# Mutating a minibinder against an Adhaeribacter NTF2 family protein

The target is a nuclear transport factor 2 (NTF2) family protein from Adhaeribacter. A structure prediction model supplies every structure and outcome described here; no binding has been measured.

Target sequence: MKKQRPIWAILLLLTSSCFNLRDPETPKPETVSEWTSPTQPEILIGNFSNAVRSLNVSVYDRCFTSSFRFLPDPATQGASTFLFQNWSVPEERDYFNGLKNKSAGNARNVLELTKTRENFFTPDSLEQFYKYKLQTSQTDTALQSHNFTGQMRLILTRRNTEWKIARWEDSRENQTCWSDLKKYCIAR

Starting binder, 67 residues: MARRKRITEEVRERIRRFIEERDDDEEEMVLFLYDLYKNSNIEDMEELVREYLRIRREVRRERRRRR

Structure prediction before any mutation:
């Protein structure tokens, strides 16, 4: 014979209802849109920099074209034969999610970009070279460095009035570079 | 090795073929030239873009003459 006995289960549900007066009236921490329509290359780089500093995955992801490719520092590539073979938007997103997951919930990075060169190929396409200093706050003790330096070459293209990153080449200066960070974060 | 790599006739032929078959999207042009620059050991992408534009003018002029 089949029957129902969950009297206390019903009572528990009722008491749970009473404790939900604070239903999500508090919005999630307002994600002030750090996205400004990138009608100029410097606006795009601002969006990118802000996303890196705040670990904002959705803004970060919007900075790249669908045909985006990352080319790692040669030394990092040599140490990881297949990891960077076809690094595109999915890998870039996975790396950045990995970095966020290794960071405290309110962590911020420090990023300094210094433009060293810019050349327009056409009115809607250009290259920019930056020297970068990136300081991360990840909590993973397996990663020895929280400081990453190097140079980045970006190929930027404009489509439908918006500039985006189509190519990113990384080059090591003296020590750990952004390619090394990506390797650590995407592998977990 | 020379300070600058010359743009070879093979590279020019690939550019001309691309223009004759597909000259309709600036992003596709830039990505084609970027890949060509990386695979052909060319040190100066600006020079490659200039050569592309020169060849495109030539192709367009030839198309007009065939009319």
């Amino acid at each position: 014979m089949k029957k129902q006995r969950p009297i206390w289960a019903i009572l528990l549900l009722l008491t749970s209802s009473c404790f939900n007066l604070r239903d999500p009236e508090t919005p999630k921490p307002e994600t002030v849109s750090e996205w400004t329509s990138p009608t100029q290359p410097e606006i795009l780089i601002g969006n990118f920099s802000n996303a890196v500093r705040s670990l904002n995955v959705s803004v970060y992801d919007r900075c790249f074209t669908s045909s985006f490719r990352f080319l790692p520092d040669p030394a990092t590539q040599g140490a990881s034969t297949f990891l960077f073979q076809n690094w595109s938007v999915p890998e870039e997103r996975d790396y950045f999610n990995g970095l966020k997951n290794k960071s405290a919930g309110n962590a911020r990075n420090v990023l300094e970009l210094t433009k060293t060169r810019e050349n327009f190929f056409t009115p809607d396409s250009l290259e920019q070279f930056y020297k970068y200093k990136l300081q991360t706050s990840q909590t993973d003790t397996a990663l020895q460095s929280h400081n990453f330096t190097g140079q980045m070459r970006l190929i930027l293209t404009r489509r439908n009035t918006e500039w985006k990153i189509a190519r990113w080449e990384d080059s090591r200066e003296n020590q750990t570079c952004w390619s090394d960070l990506k390797k650590y974060c995407i592998a977990r | 090795m020379a300070r600058r790599k010359r743009i070879t006739e093979e590279v020019r032929e690939r550019i001309r073929r691309f223009i004759e078959e597909r000259d309709d999207d600036e992003e596709e042009m830039v990505l084609f030239l970027y890949d060509l620059y990386k695979n052909s050991n060319i040190e100066d992408m600006e020079e490659l873009v200039r050569e592309y534009l020169r060849i495109r003018r030539e192709v367009r002029r030839e198309r007009r003459r065939r009319r």

The binder lays its second and third helices against the target's strands. Binder D25, in a loop, and E27, on helix 2, form salt bridges with target R159, while binder E26 hydrogen-bonds to target T122. Further along helix 2, Y34 rests on target L71, I155, R167 and E169, and D35, Y37 and K38 meet target R167, R153 and E169, respectively. Helix 3 gathers M45, E46 and V49 around target F121. All mutations are in the binder, and the starting design is the first lead.

Trial 1. D25→E + E27→L + L31→I is predicted to be very harmful. In the current lead, E27 pairs with target R159 and hydrogen-bonds to S67, and a leucine side chain can do neither. That loss is a plausible cause, but the model cannot place the variant reliably, and the other mutations also alter contacts with target R159 and R167.

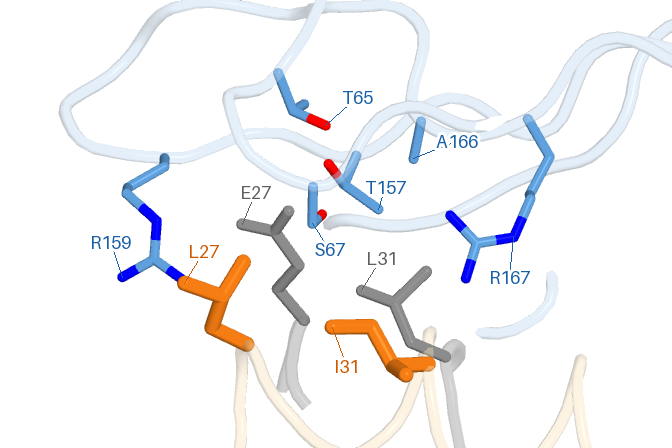
E27→L and L31→I are overlaid on the earlier pose near target S67, R159 and R167, with old side chains gray, new ones orange and target residues blue. In every panel, a dashed line is a polar contact in that particular model; the discussion ignores those that don't recur across predictions.

Trial 2. E26→A + Y34→L + E46→T is predicted to be harmless, and the current lead stays. A26 gives up the hydrogen bond to target T122 but removes a negative charge beside D124. L34 still touches target I155 and R167, though it loses L71 and E169, and T46 only grazes F121. Binder D35 also loses its salt bridge, and E27 its bond to target S67. Relief from repulsion may offset these losses.

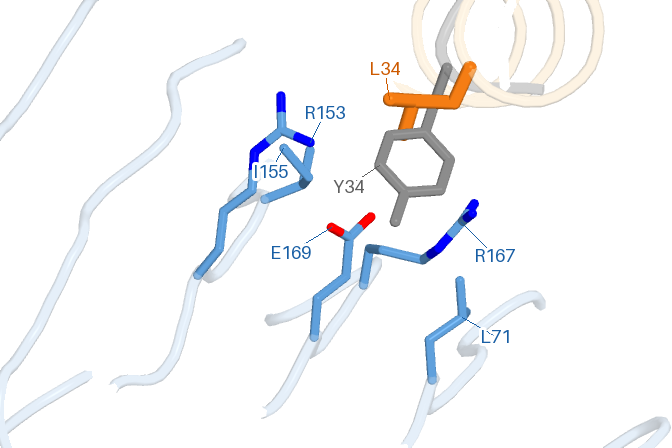
Y34→L is shown with target L71, I155, R167 and E169.

Trial 3. With Y37→E, the design is predicted to bind much better and becomes the current lead. The tyrosine on helix 2 lies against target R153 and hydrogen-bonds to it, whereas glutamate forms a salt bridge. As this is the only mutation, the gain belongs to it, probably because an opposite charge suits the arginine better than a neutral ring.

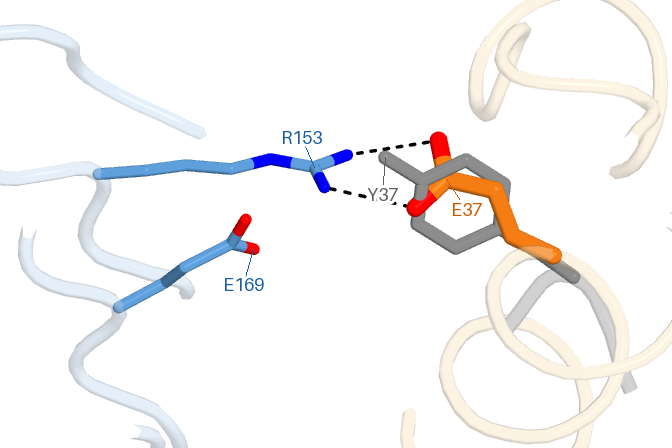
Y37→E is shown with target R153 and E169.

Trial 4. D25→E + E27→A + V30→R is predicted to bind far worse, with no dependable placement. Alanine cannot keep E27's bonds to target T65, S67 and R159. Arginine also brings a long, charged chain to where V30 meets target I155 and T157. Either could upset the fit.

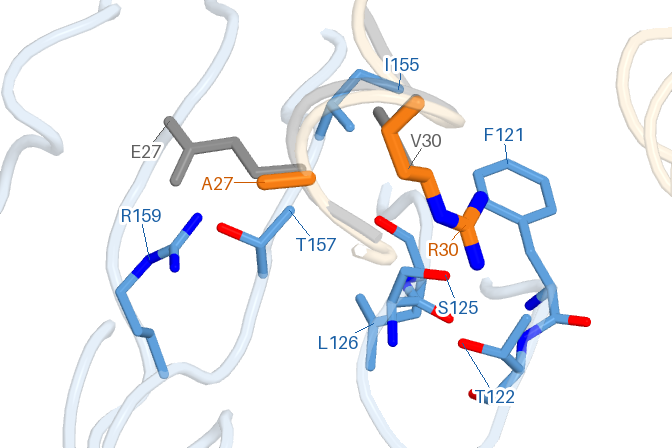
E27→A and V30→R are overlaid on the earlier pose near target I155, T157 and R159.

Trial 5. D23→N + L31→V + M45→L is predicted to be helpful, and all three mutations carry forward. Loop position 23 has no lasting target contact before or after. V31 still meets target R167, L45 still meets F121, and binder V30 newly reaches target S125. Such similar contacts do not explain the gain.

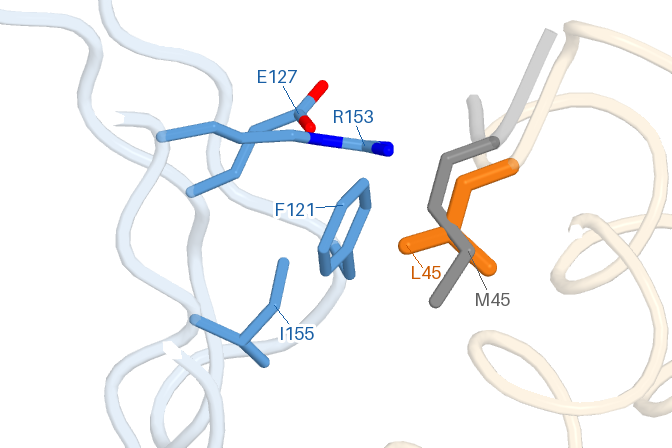
M45→L is shown with target F121, E127, R153 and I155.

Trial 6. The prediction for E27→Q + Y34→W + E46→L is much worse binding, and the arrangement of the complex is uncertain. Glutamine has nearly glutamate's shape but no charge to pair with target R159. Tryptophan lacks the hydroxyl that Y34 can offer target E169, and leucine changes the surface facing N119 and F121. Their effects cannot be separated.

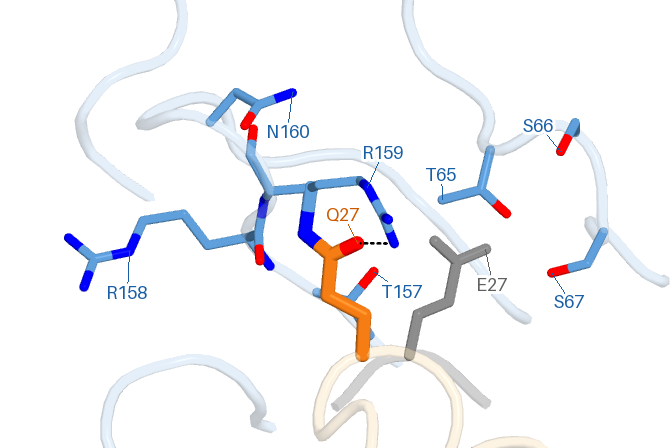
E27→Q is shown with target T65, S67, T157 and R159.

Trial 7. E27→N + E37→F + E46→F is predicted to be severely harmful. Neutral residues replace the acids paired with target R159 and R153, and a bulky ring arrives at the position next to F121. Losing the salt bridges is a likely cause, though the model gives no trustworthy complex to inspect.

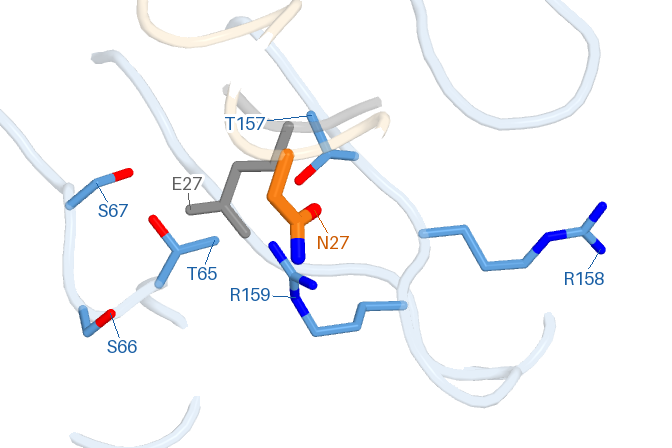
E27→N is overlaid on the earlier pose near target T65, S67 and R159.

Trial 8. With E26→H + E27→W + V49→L, predicted binding is again far worse and the binder's position is unresolved. In the current lead, E26 hydrogen-bonds to target T122 and S125, and V49 touches F121. Trial 2 tolerates losing E26, so suspicion falls more on the large, uncharged tryptophan replacing E27 beside target R159.

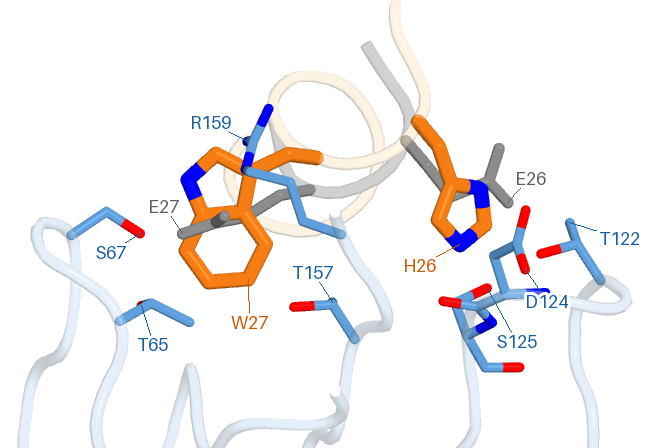
E27→W and E26→H are overlaid on the earlier pose near target T122, S125, S67 and R159.

Trial 9. Y34→E is predicted to be very harmful by itself, leaving no reliable binding mode. The ring in the middle of helix 2 covers target R153, I155 and R167 and hydrogen-bonds to E169. Despite the nearby arginines, glutamate probably fits poorly because it offers less nonpolar surface to I155 and brings negative charge near E169.

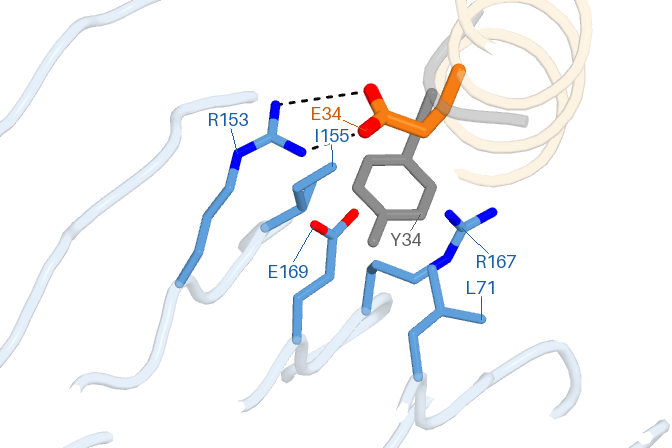
Y34→E is shown with target R153, I155, R167 and E169.

Trial 10. E26→V + V30→M + E46→S is predicted to bind better and becomes the current lead. V26 drops the hydrogen bonds to target T122 and S125 but touches D124 without a like charge. M30 keeps valine's contacts with target F121, S125 and I155 and extends to T157. S46 lets go of target N119 while staying against F121. Fuller packing and less repulsion may both contribute, but no mutation is tested alone.

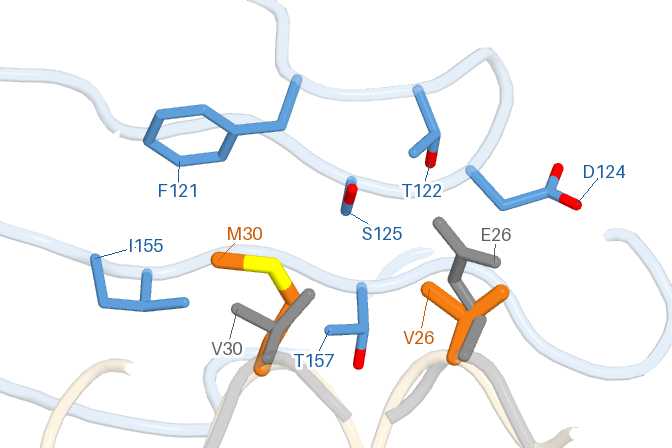
V30→M and E26→V are shown with target F121, D124, S125, I155 and T157.

Trial 11. For E27→K + E37→F + L53→M, the model predicts much worse binding and cannot settle on a placement. Lysine puts positive charge where target R159 has an acidic partner, and phenylalanine cannot form a salt bridge with R153. L53, on helix 3, only brushes target T122, so the charge changes seem the likelier causes.

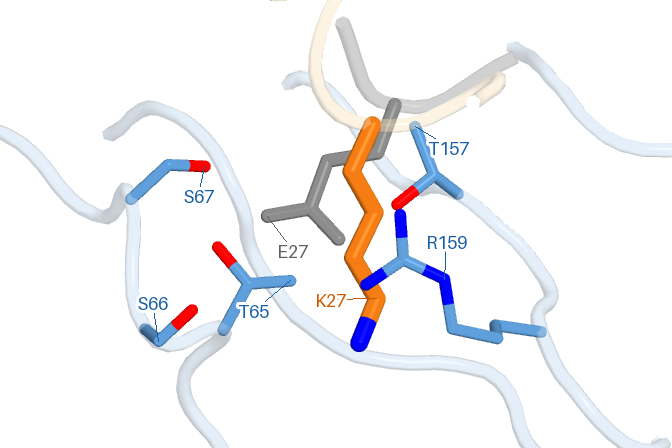
E27→K is overlaid on the earlier pose near target T65, S67 and R159.

Trial 12. M30→F + E37→S + L45→K is predicted to be strongly harmful, with no clear docking position. A rigid ring replaces the flexible methionine among target F121, S125, I155 and T157. Serine gives up the charge pairing with target R153, and lysine puts a charge where leucine meets F121. Any of these could be responsible.

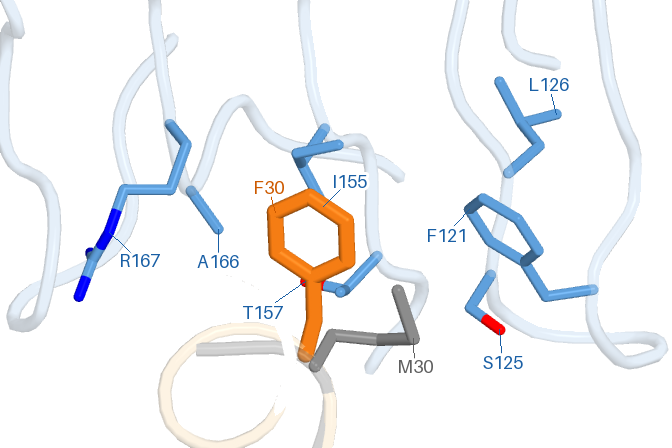
M30→F is overlaid on the earlier pose near target F121, S125, I155 and T157.

Trial 13. Far worse binding is predicted for E27→P + L45→I + L53→G, whose placement is also doubtful. Proline removes the acid facing target R159, while isoleucine reshapes the contact with F121. Proline and glycine can both destabilize helices, so the binder's own fold may suffer too.

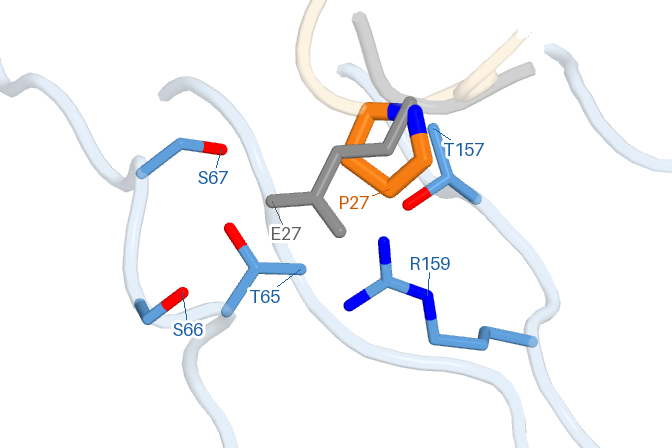
E27→P is shown with target T65, S67, T157 and R159.

Trial 14. M30→W + Y34→W + S46→L is predicted to bind much worse. Positions 30 and 34 sit one helical turn apart and both contact target I155, so two tryptophans may crowd that surface. Leucine adds bulk beside target F121 as well. Without a reliable complex, crowding remains a guess.

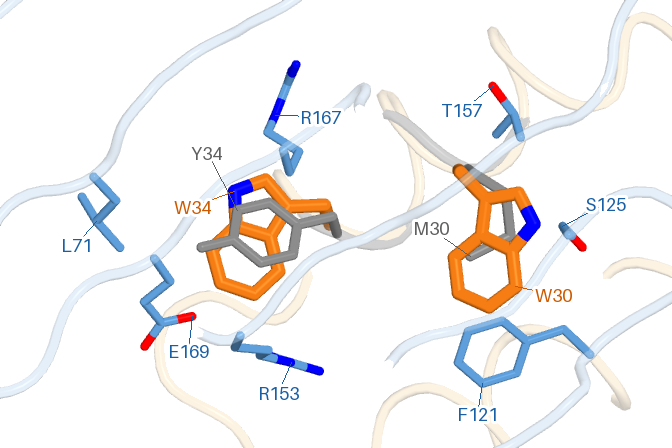
Y34→W and M30→W are overlaid on the earlier pose near target F121, R153, R167 and E169.

Trial 15. K38→R is predicted to be harmless and is not carried forward. Like lysine, arginine lies against target L71 and forms a salt bridge with E169. It no longer sits close to the like charge of target R153, but this brings no evident gain. Either basic residue seems to serve.

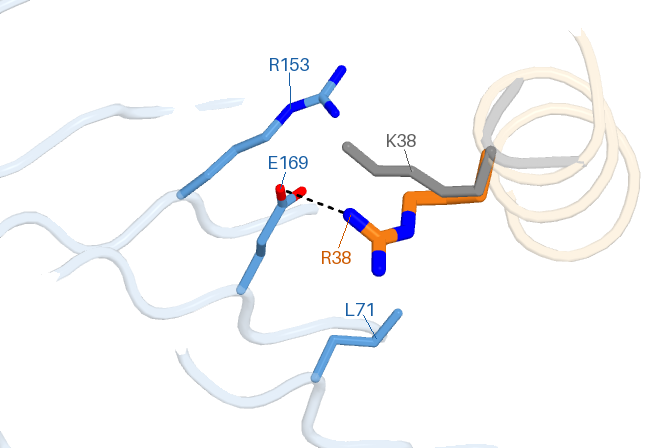
K38→R is shown with target L71, R153 and E169.

Trial 16. E9→D leaves predicted binding about the same, and the current lead stands. This position is on helix 1, and neither acid makes a persistent contact with the target, so shortening it has little to disturb at the interface.

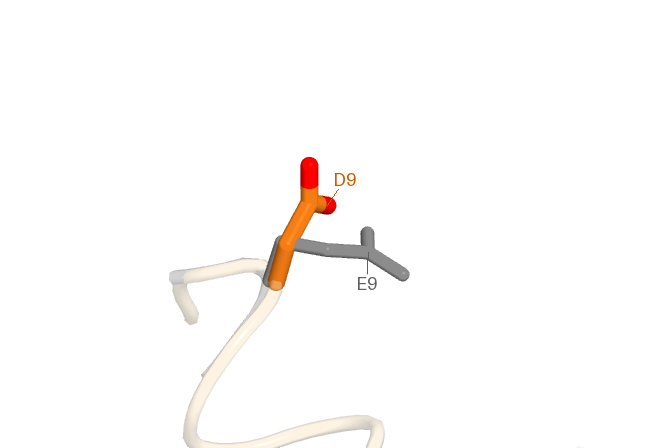
E9→D is shown with no target residue close enough to draw.

Trial 17. Y34→D is predicted to be harmful. Aspartate forms salt bridges with target R153 and R167 and still touches I155, but it sits near E169 as a like charge instead of hydrogen-bonding to it. Meanwhile, binder E37 loses its bridge to target R153, and V31 loses contact with R167. The new bridges apparently do not repay those losses and the missing ring. The contacts do not show why glutamate fares worse still.

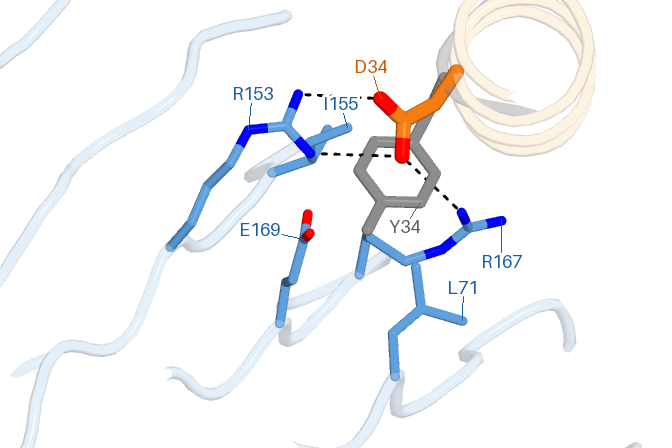
Y34→D is shown with target R153, I155, R167 and E169.

The best design overall comes from trial 10 and carries D23→N + E26→V + V30→M + L31→V + Y37→E + M45→L + E46→S. It is predicted to bind far better than the start, with a confidently modelled interface.

Final binder: MARRKRITEEVRERIRRFIEERNDDVEEMMVFLYDLEKNSNIEDLSELVREYLRIRREVRRERRRRR

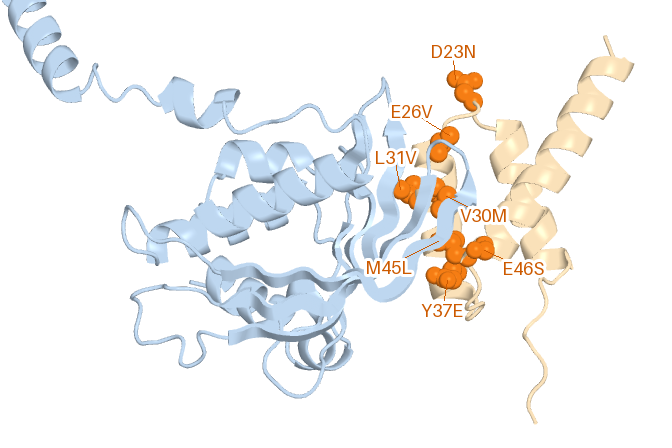
The final complex has the target in pale blue, the binder in pale orange and side chains that differ from the start as orange spheres.

Against this target, the predictions favor acids that pair with its arginines: binder E37 with R153, D25 and E27 with R159, and D35 with R167. The evidence for E37 is direct. Every variant lacking E27 is predicted to bind far worse, although each carries other mutations too. Position 38 suits lysine or arginine, facing target E169.

Among these charges, the predictions favor tyrosine at binder position 34, with leucine tolerated in one combination, and moderately sized nonpolar residues: M30 against target I155 and F121, V31 against R167, and L45 and V49 around F121. Valine at 26 and serine at 46 accompany a predicted gain. The clearest thing to avoid is an acid at 34. Replacing E27 or E37 also looks risky, as do large rings at 30, tryptophan at 34 and positive charge at 30 or 45, though these appear only in combinations.